# Side-chain replacements in a minibinder against a Pseudomonas rhodanese domain-containing protein

A helical tyrosine, with an aspartate as its neighbour, marked the binding site on the target, a rhodanese domain-containing protein from Pseudomonas. The site also took in loops, short strands and a patch of leucines and valines.

Target sequence: MRQWIALGILACSFTAQAGEVEQAVAVAALKEGKLAVDVRSQTEYDAGTVLNAVRVEDARLVNQLKQVLADRNSVFVIFSSSNEKASRAQDKLRQAGYFSVINGGNYEELHNALYDITDDPAE

Starting binder, 72 residues: DEDESEDERERRRRERASGKAAARLFLLANEGKSIAIKLRRAKRLYRRFKANGLPEFTKVFKELIRKLRRQQ

A model of the two together, with the target as the first chain:
Amino acid sequence: MRQWIALGILACSFTAQAGEVEQAVAVAALKEGKLAVDVRSQTEYDAGTVLNAVRVEDARLVNQLKQVLADRNSVFVIFSSSNEKASRAQDKLRQAGYFSVINGGNYEELHNALYDITDDPAE
Amino acid sequence: DEDESEDERERRRRERASGKAAARLFLLANEGKSIAIKLRRAKRLYRRFKANGLPEFTKVFKELIRKLRRQQ
């Protein structure tokens, strides 16, 4: 039985969504009033965050979300101080069964996409 | 009078559920802090939600603040 053909497809495989920033999806979700979880430090959070974000310490993230979001299909946004940290947080949540978590990426770019780049949306 | 769509009612329900989840996360994240610290942080969130047009989050945190004041 032959099956070394799979090597030729690896480079053409669809990119897995795990760990990738989905900024446009995150912005849309935040504008709809979805929960946002900020996993940055308390100091960073106090200096500014986005819309409906609540801070959760990264080390307690999975445990605290399990206590609050019984529905593993809950849609919410997570973001951090860097895209890599946001992706690691997303990976931990997906490993715990939260497959509908949206990766908002780093705070600065997410904030700019919500507030600074778009023309005055109140108009 | 049924101008409000089912989509709008569902959006309000989802925002309320998100607001309740946010309040529970807030309480877990601030477990062990003094009531004064919890109130200061909850009031800051309340003001942020209100300023950003999040009425269901605002309502949930208004009630949370009332509960915290009773513990002072």
């Amino acid at each position: 039985m032959r099956q070394w053909i799979a090597l030729g497809i690896l480079a053409c495989s669809f990119t897995a969504q795990a760990g990738e920033v989905e900024q446009a999806v995150a912005v849309a979700a935040l504008k709809e009033g979805k929960l946002a979880v900020d996993v940055r430090s308390q100091t960073e959070y106090d200096a500014g965050t986005v819309l409906n974000a609540v801070r959760v310490e990264d080390a307690r993230l999975v445990n605290q979300l399990k206590q609050v979001l019984a529905d593993r299909n809950s849609v919410f946004v997570i973001f951090s101080s860097s895209n890599e940290k946001a992706s690691r947080a997303q990976d931990k949540l997906r490993q715990a069964g939260y497959f509908s978590v949206i990766n908002g990426g780093n705070y600065e770019e997410l904030h700019n996409a919500l507030y600074d780049i778009t023309d005055d949306p109140a108009e | 009078d049924e101008d409000e769509s089912e989509d709008e009612r569902e959006r309000r329900r989802r925002e309320r559920a998100s607001g309740k989840a946010a309040a529970r996360l807030f309480l877990l994240a601030n477990e062990g802090k003094s009531i004064a610290i919890k109130l200061r942080r909850a009031k800051r969130l309340y003001r942020r939600f209100k300023a950003n047009g999040l009425p269901e989050f605002t309502k949930v945190f208004k009630e949370l603040i009332r509960k915290l004041r009773r513990q002072q």

The binder's second helix lay against that tyrosine, target Y45, and the loop following it, while its first helix covered target L35, V56, L65 and V68. Each trial made one or two replacements in the best design so far. All structures and effects on binding described here were predicted by computation, and none was measured.

## Trial 1: A22→M and R48→L

Binder A22, in the first helix, grazed target L35 and V54; R48, in the second, hydrogen-bonded to target Y45 and lay against T49 and L51. The predicted effect of A22→M with R48→L was to weaken binding greatly. No reliable pose emerged. Crowding by methionine or loss of the arginine's polar contact could have been responsible.

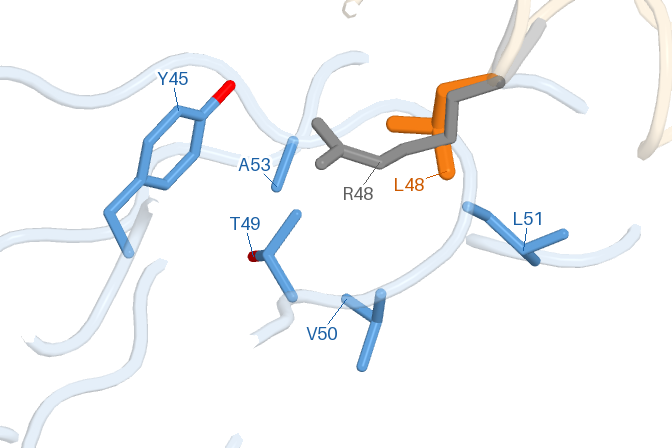
R48→L, overlaid on the earlier pose near target Y45, T49 and L51, with the old side chain gray, the new one orange and target residues blue. Each close-up shows one of several predicted models, with close polar atoms joined by dashes; some don't hold up in repeat predictions, and the text doesn't count them.

## Trial 2: R14→H

Binder R14, in the first helix, held its positive charge near that of target K34. The R14→H variant was compared with the best design so far, and its predicted binding was judged equivalent. Histidine touched K34 and hydrogen-bonded to it, but the apparently friendlier contact brought no clear benefit, and R14 stayed.

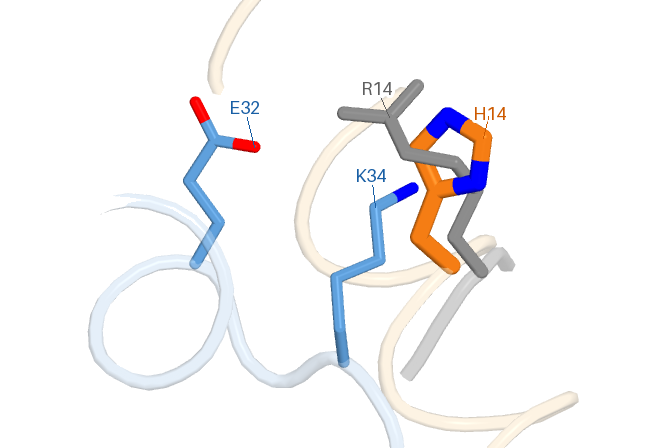
R14→H beside target E32 and K34.

## Trial 3: A29→I

Binder A29, in the first helix, made only slight contact with target R55 and Q64. A29→I probably impaired binding severely, according to the prediction. The binder could no longer be placed with confidence, suggesting that there was too little room for a larger, branched side chain.

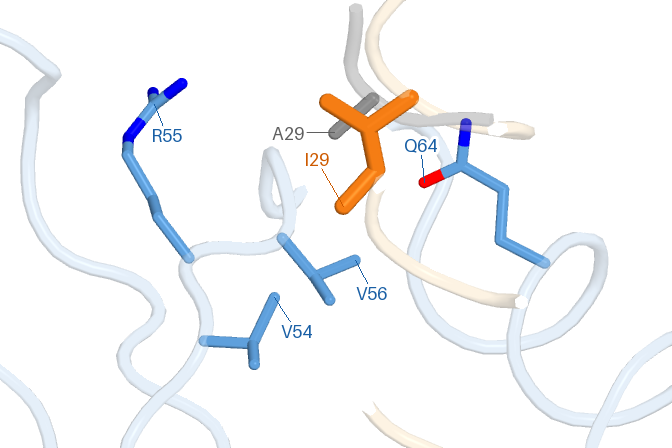
A29→I near target V54, R55, V56 and Q64.

## Trial 4: L25→M and L28→G

In the first helix, binder L25 nestled among target L35, V56, Q64, L65 and V68, and L28 rested on target Q64 and Q67. Given L25→M and L28→G, predicted binding dropped sharply, and the pose was uncertain. Glycine removes a side chain and tends to destabilize helices, while methionine is more flexible than leucine; either change may have loosened the fit.

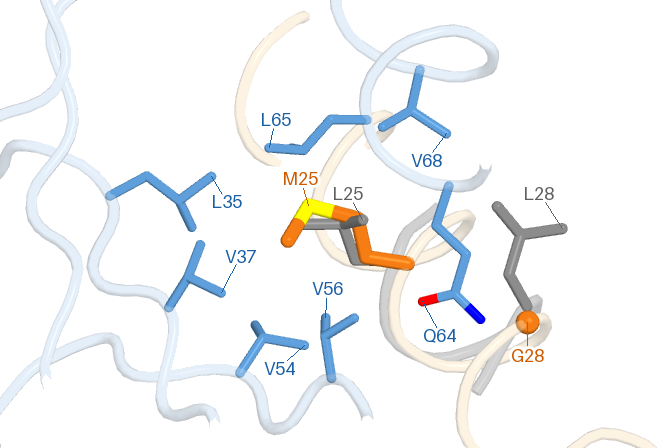
L25→M and L28→G with target L35, V56, Q64, L65 and V68.

## Trial 5: E15→R and R24→P

Also in the first helix, binder E15 brushed target G33, and R24 lay against target V68 and hydrogen-bonded to its backbone. E15→R with R24→P was predicted to be probably looser than the best design so far. R15 met target E32 and G33, while P24 kept contact with V68 but lost the hydrogen bond. Proline may have distorted the helix, although its effect was not isolated.

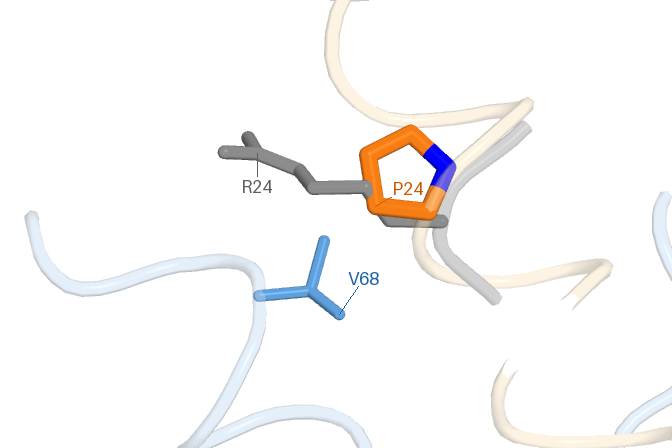
R24→P beside target V68.

## Trial 6: L54→R

Binder L54, in the loop between the second and third helices, leaned on target L51 and N52. L54→R was modelled, and it appeared to enhance binding greatly. Arginine stayed against L51 and hydrogen-bonded to the backbone of target L30. Its length and terminal donors plausibly served a backbone oxygen that leucine could not. The replacement was carried forward.

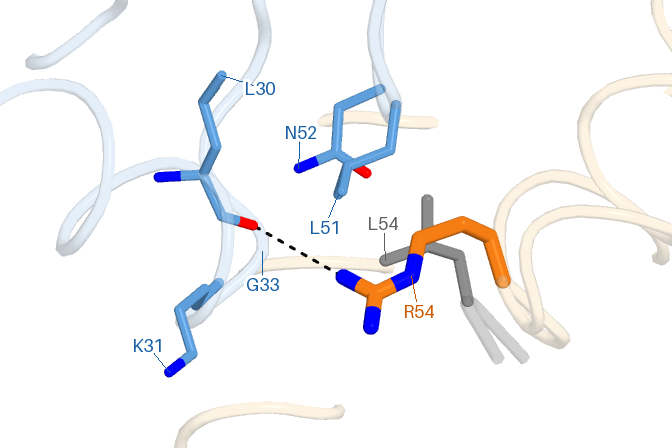
L54→R among target L30, K31, G33, L51 and N52.

## Trial 7: L28→Y and R44→N

Binder L28 contacted target Q64 and Q67, and R44, in the second helix, formed a salt bridge with target D46. What L28→Y and R44→N did to predicted binding was weaken it substantially. Y28 added contact with target V68 and a hydrogen bond to Q67, but N44 had no lasting partner. The lost salt bridge may have outweighed those gains, or the ring itself may have fitted poorly.

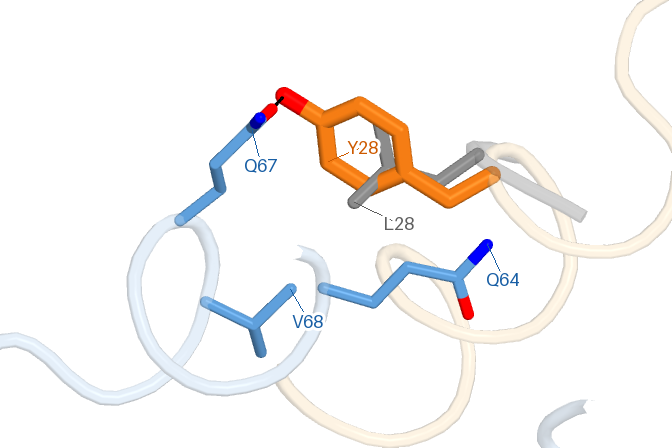
L28→Y against target Q64, Q67 and V68.

## Trial 8: N52→D and F57→Y

Binder N52, in the second helix, touched target L51, and F57, in the third, rested on the target's own N52. Against the best design so far, the variant with N52→D and F57→Y was predicted to bind better. Both contacts survived, and Y57 hydrogen-bonded to the backbone of target G33 and L35, while binder S18 lost its bonds to those residues. The added hydroxyl was a likely contributor, though the aspartate's charge could also have mattered. Both replacements were kept.

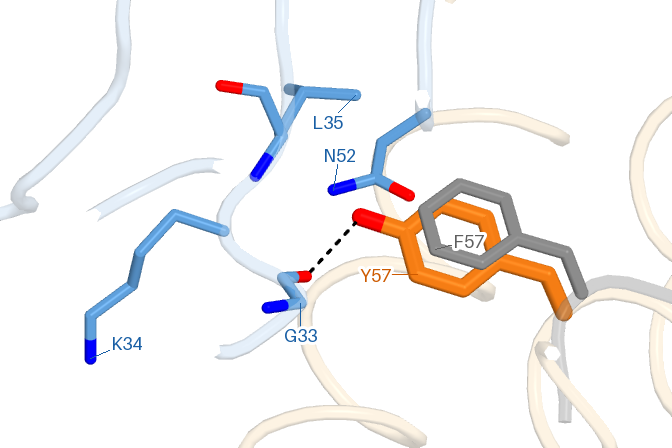
F57→Y near target G33, K34, L35 and N52.

## Trial 9: S18→T and R24→A

Binder S18, in the first helix, now only skimmed target G33, K34 and L35, while R24 hydrogen-bonded to the backbone of target Q67 and V68. By the prediction, S18→T with R24→A probably impaired binding. T18 settled against L35, and A24 touched V68 without hydrogen bonds. The cost may have come from branching at position 18 or from losing a long, charged side chain at 24.

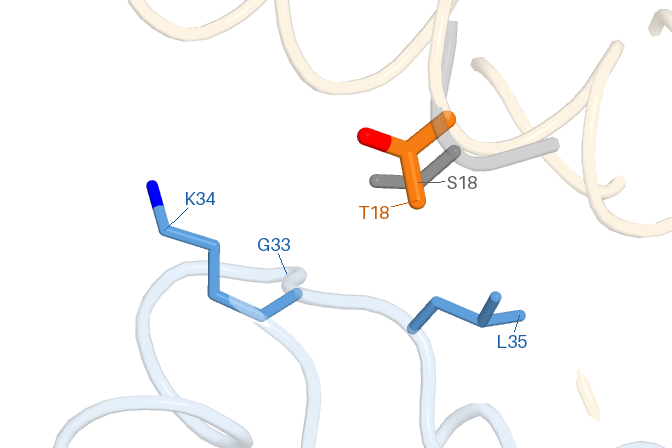
S18→T beside target G33, K34 and L35.

## Trial 10: L28→Q

Binder L28 lay across target Q64 and Q67. With L28→Q alone, computed binding dropped. Glutamine stayed against Q64 but exchanged the packing with Q67 for a hydrogen bond. This suggested that nonpolar contact with the two target glutamines was worth more than a bond that had to compete with water.

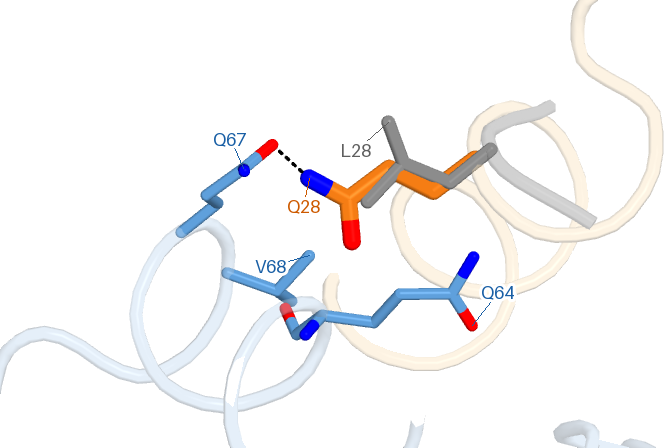
L28→Q with target Q64, Q67 and V68.

## Trial 11: D52→N and Y57→W

Binder D52 contacted target L51, and Y57 bonded to the backbone of target G33 and L35. The computation flagged D52→N with Y57→W as probably looser than the best design so far. The restored asparagine still touched L51; tryptophan lay on target L35 and N52 but made neither backbone bond. This again pointed to the tyrosine hydroxyl, without separating it from the charge at binder position 52.

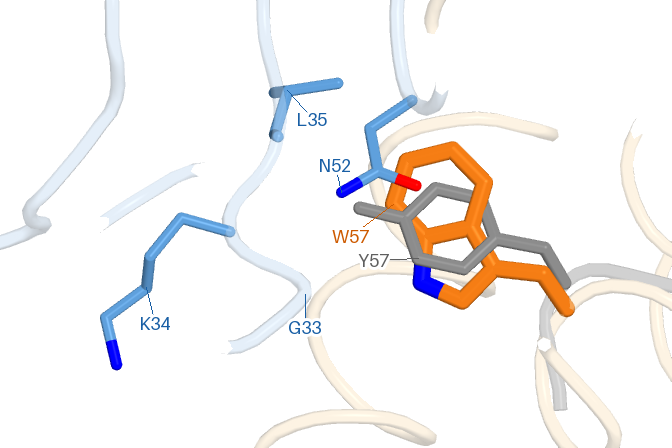
Y57→W near target G33, K34, L35 and N52.

## Trial 12: L25→F and L28→R

Binder L25 sat among target V56, Q64, L65 and V68, with L28 alongside on target Q64 and Q67. When L25→F and L28→R were modelled, they appeared to impair binding heavily. With no dependable pose, the cause remained conjecture: the ring may have been too bulky for the patch, or arginine too polar to replace leucine.

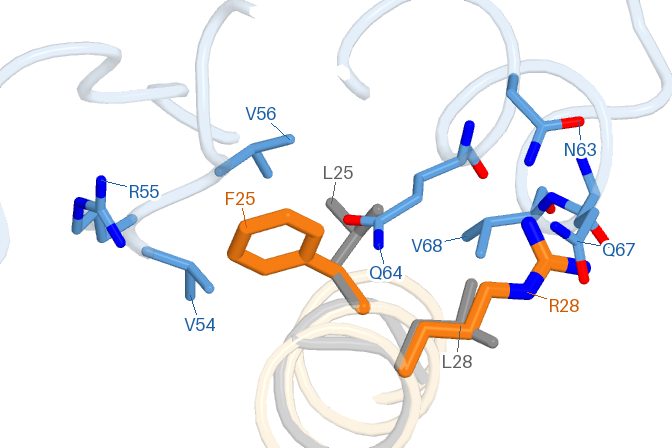
L25→F and L28→R, overlaid on the earlier pose near target V56, Q64, Q67 and V68.

## Trial 13: R54→H and Y57→W

Binder R54 by now hydrogen-bonded to target N52 and the backbone of L30 and K31, and Y57 to the backbone of target G33 and L35. The predicted effect of R54→H with Y57→W was a large weakening of binding. H54 kept the bond to N52, and W57 touched target L35, N52 and A53, but neither retained its predecessor's backbone bonds. That combined loss was a plausible cause.

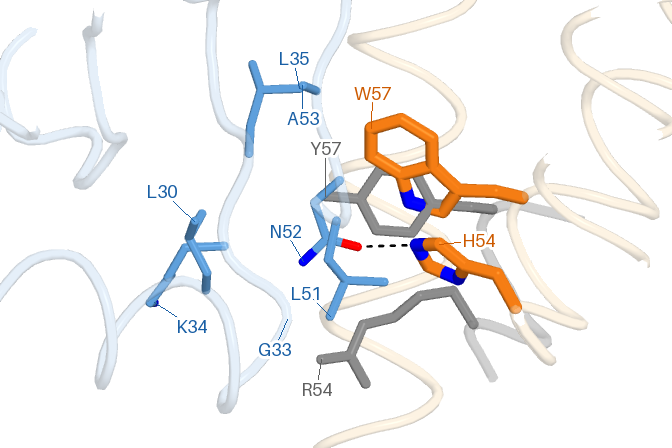
R54→H and Y57→W among target L30, G33, L35, L51 and N52.

## Trial 14: R24→K

Binder R24 rested on target V68 and bonded to the backbone of Q67 and V68. The R24→K variant was judged about equal to the best design so far in predicted binding, and was not adopted. Lysine kept the V68 contact without the hydrogen bonds. Those bonds therefore seemed dispensable; length or positive charge may have been what the proline and alanine variants lacked.

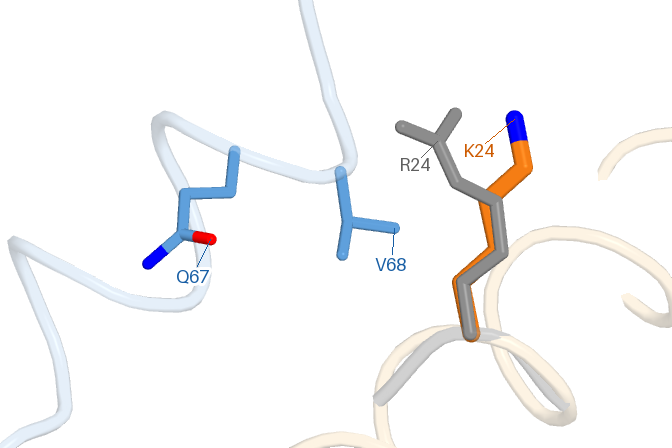
R24→K beside target Q67 and V68.

## Trial 15: R48→I

Binder R48 hydrogen-bonded to the backbone of target Y45 and D46 and lay along T49. R48→I probably impaired binding, as computed. Isoleucine only grazed T49, and binder R44 gained a bond to the Y45 backbone. A shorter, nonpolar side chain apparently could not do the arginine's work, consistent with the earlier variant carrying leucine here.

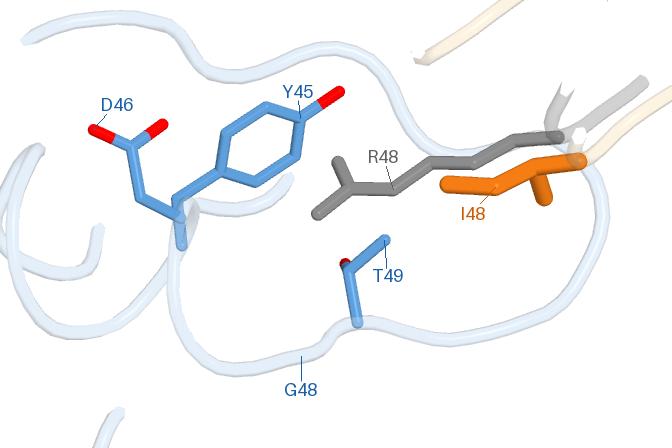
R48→I near target Y45, D46, G48 and T49.

## Trial 16: R54→M

Binder R54 touched target G33 and bonded to N52 and the backbone of L30 and K31. Given R54→M, predicted binding fell steeply. Methionine contacted target G33, L51 and N52 without hydrogen bonds, and binder R48 also lost its backbone bonds. Taken with leucine and histidine, this implied that the position needed both reach and hydrogen-bond donors.

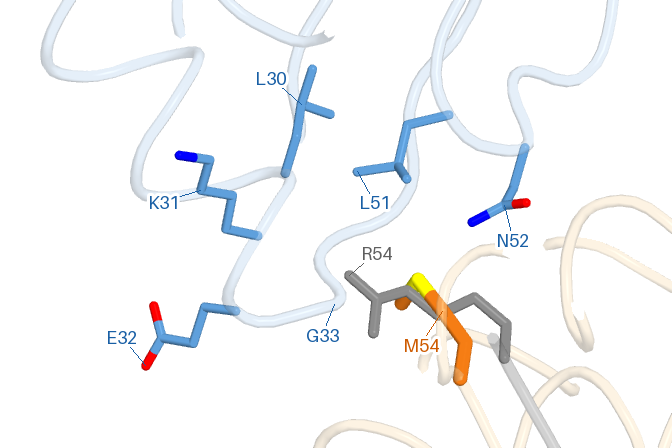
R54→M among target L30, K31, G33, L51 and N52.

## Trial 17: S18→A and L45→I

Binder S18 lightly touched target G33, K34 and L35, as L45, in the second helix, did target Y45 and A53. S18→A with L45→I was predicted to be probably tighter than the best design so far. A18 remained in slight contact, I45 packed against target Y45, and binder L25 gained target V54. Closer packing or alanine's preference for helices could have explained the gain. Both replacements were retained.

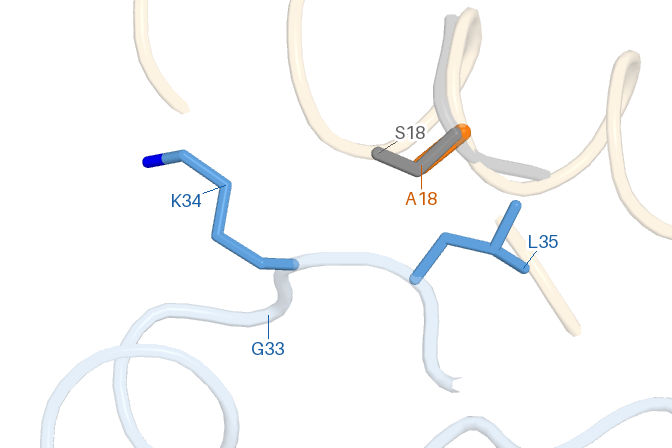
S18→A beside target G33, K34 and L35.

## The resulting design and the target's preferences

The best design overall came from trial 17 and carried S18→A, L45→I, N52→D, L54→R and F57→Y. It was predicted to bind far better than the starting binder, with a confidently modelled interface.

Final sequence: DEDESEDERERRRRERAAGKAAARLFLLANEGKSIAIKLRRAKRIYRRFKADGRPEYTKVFKELIRKLRRQQ

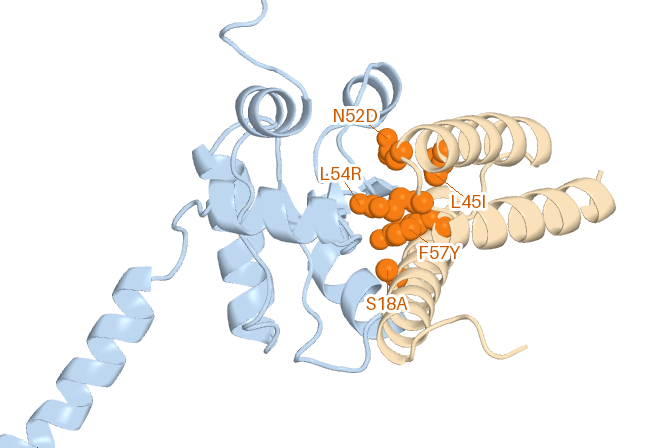
The final complex, with the target pale blue, the binder pale orange and side chains that differ from the start as orange spheres.

The predictions favored a compact, nonpolar face on the binder's first helix: L25 against target V54, V56, L65 and V68, L28 across target Q64 and Q67, and alanines at 22 and 29. Arginine and lysine served about equally at binder position 24.

Elsewhere they favored long donors that reached the target's backbone. The clearest case was binder R54, bonding to target L30 and K31, followed by binder R48, bonding to target Y45 and D46. Support came only from paired replacements for binder Y57 at the backbone of target G33 and L35, for R44 opposite target D46, for I45 on target Y45, and for binder A18 and D52.

The predictions argued against a bulky branched residue at binder position 29, glutamine at 28 and nonpolar side chains at 48 or 54. Less directly, they also disfavored replacing L25, putting proline or glycine into the first helix's contact face, and using tryptophan at 57.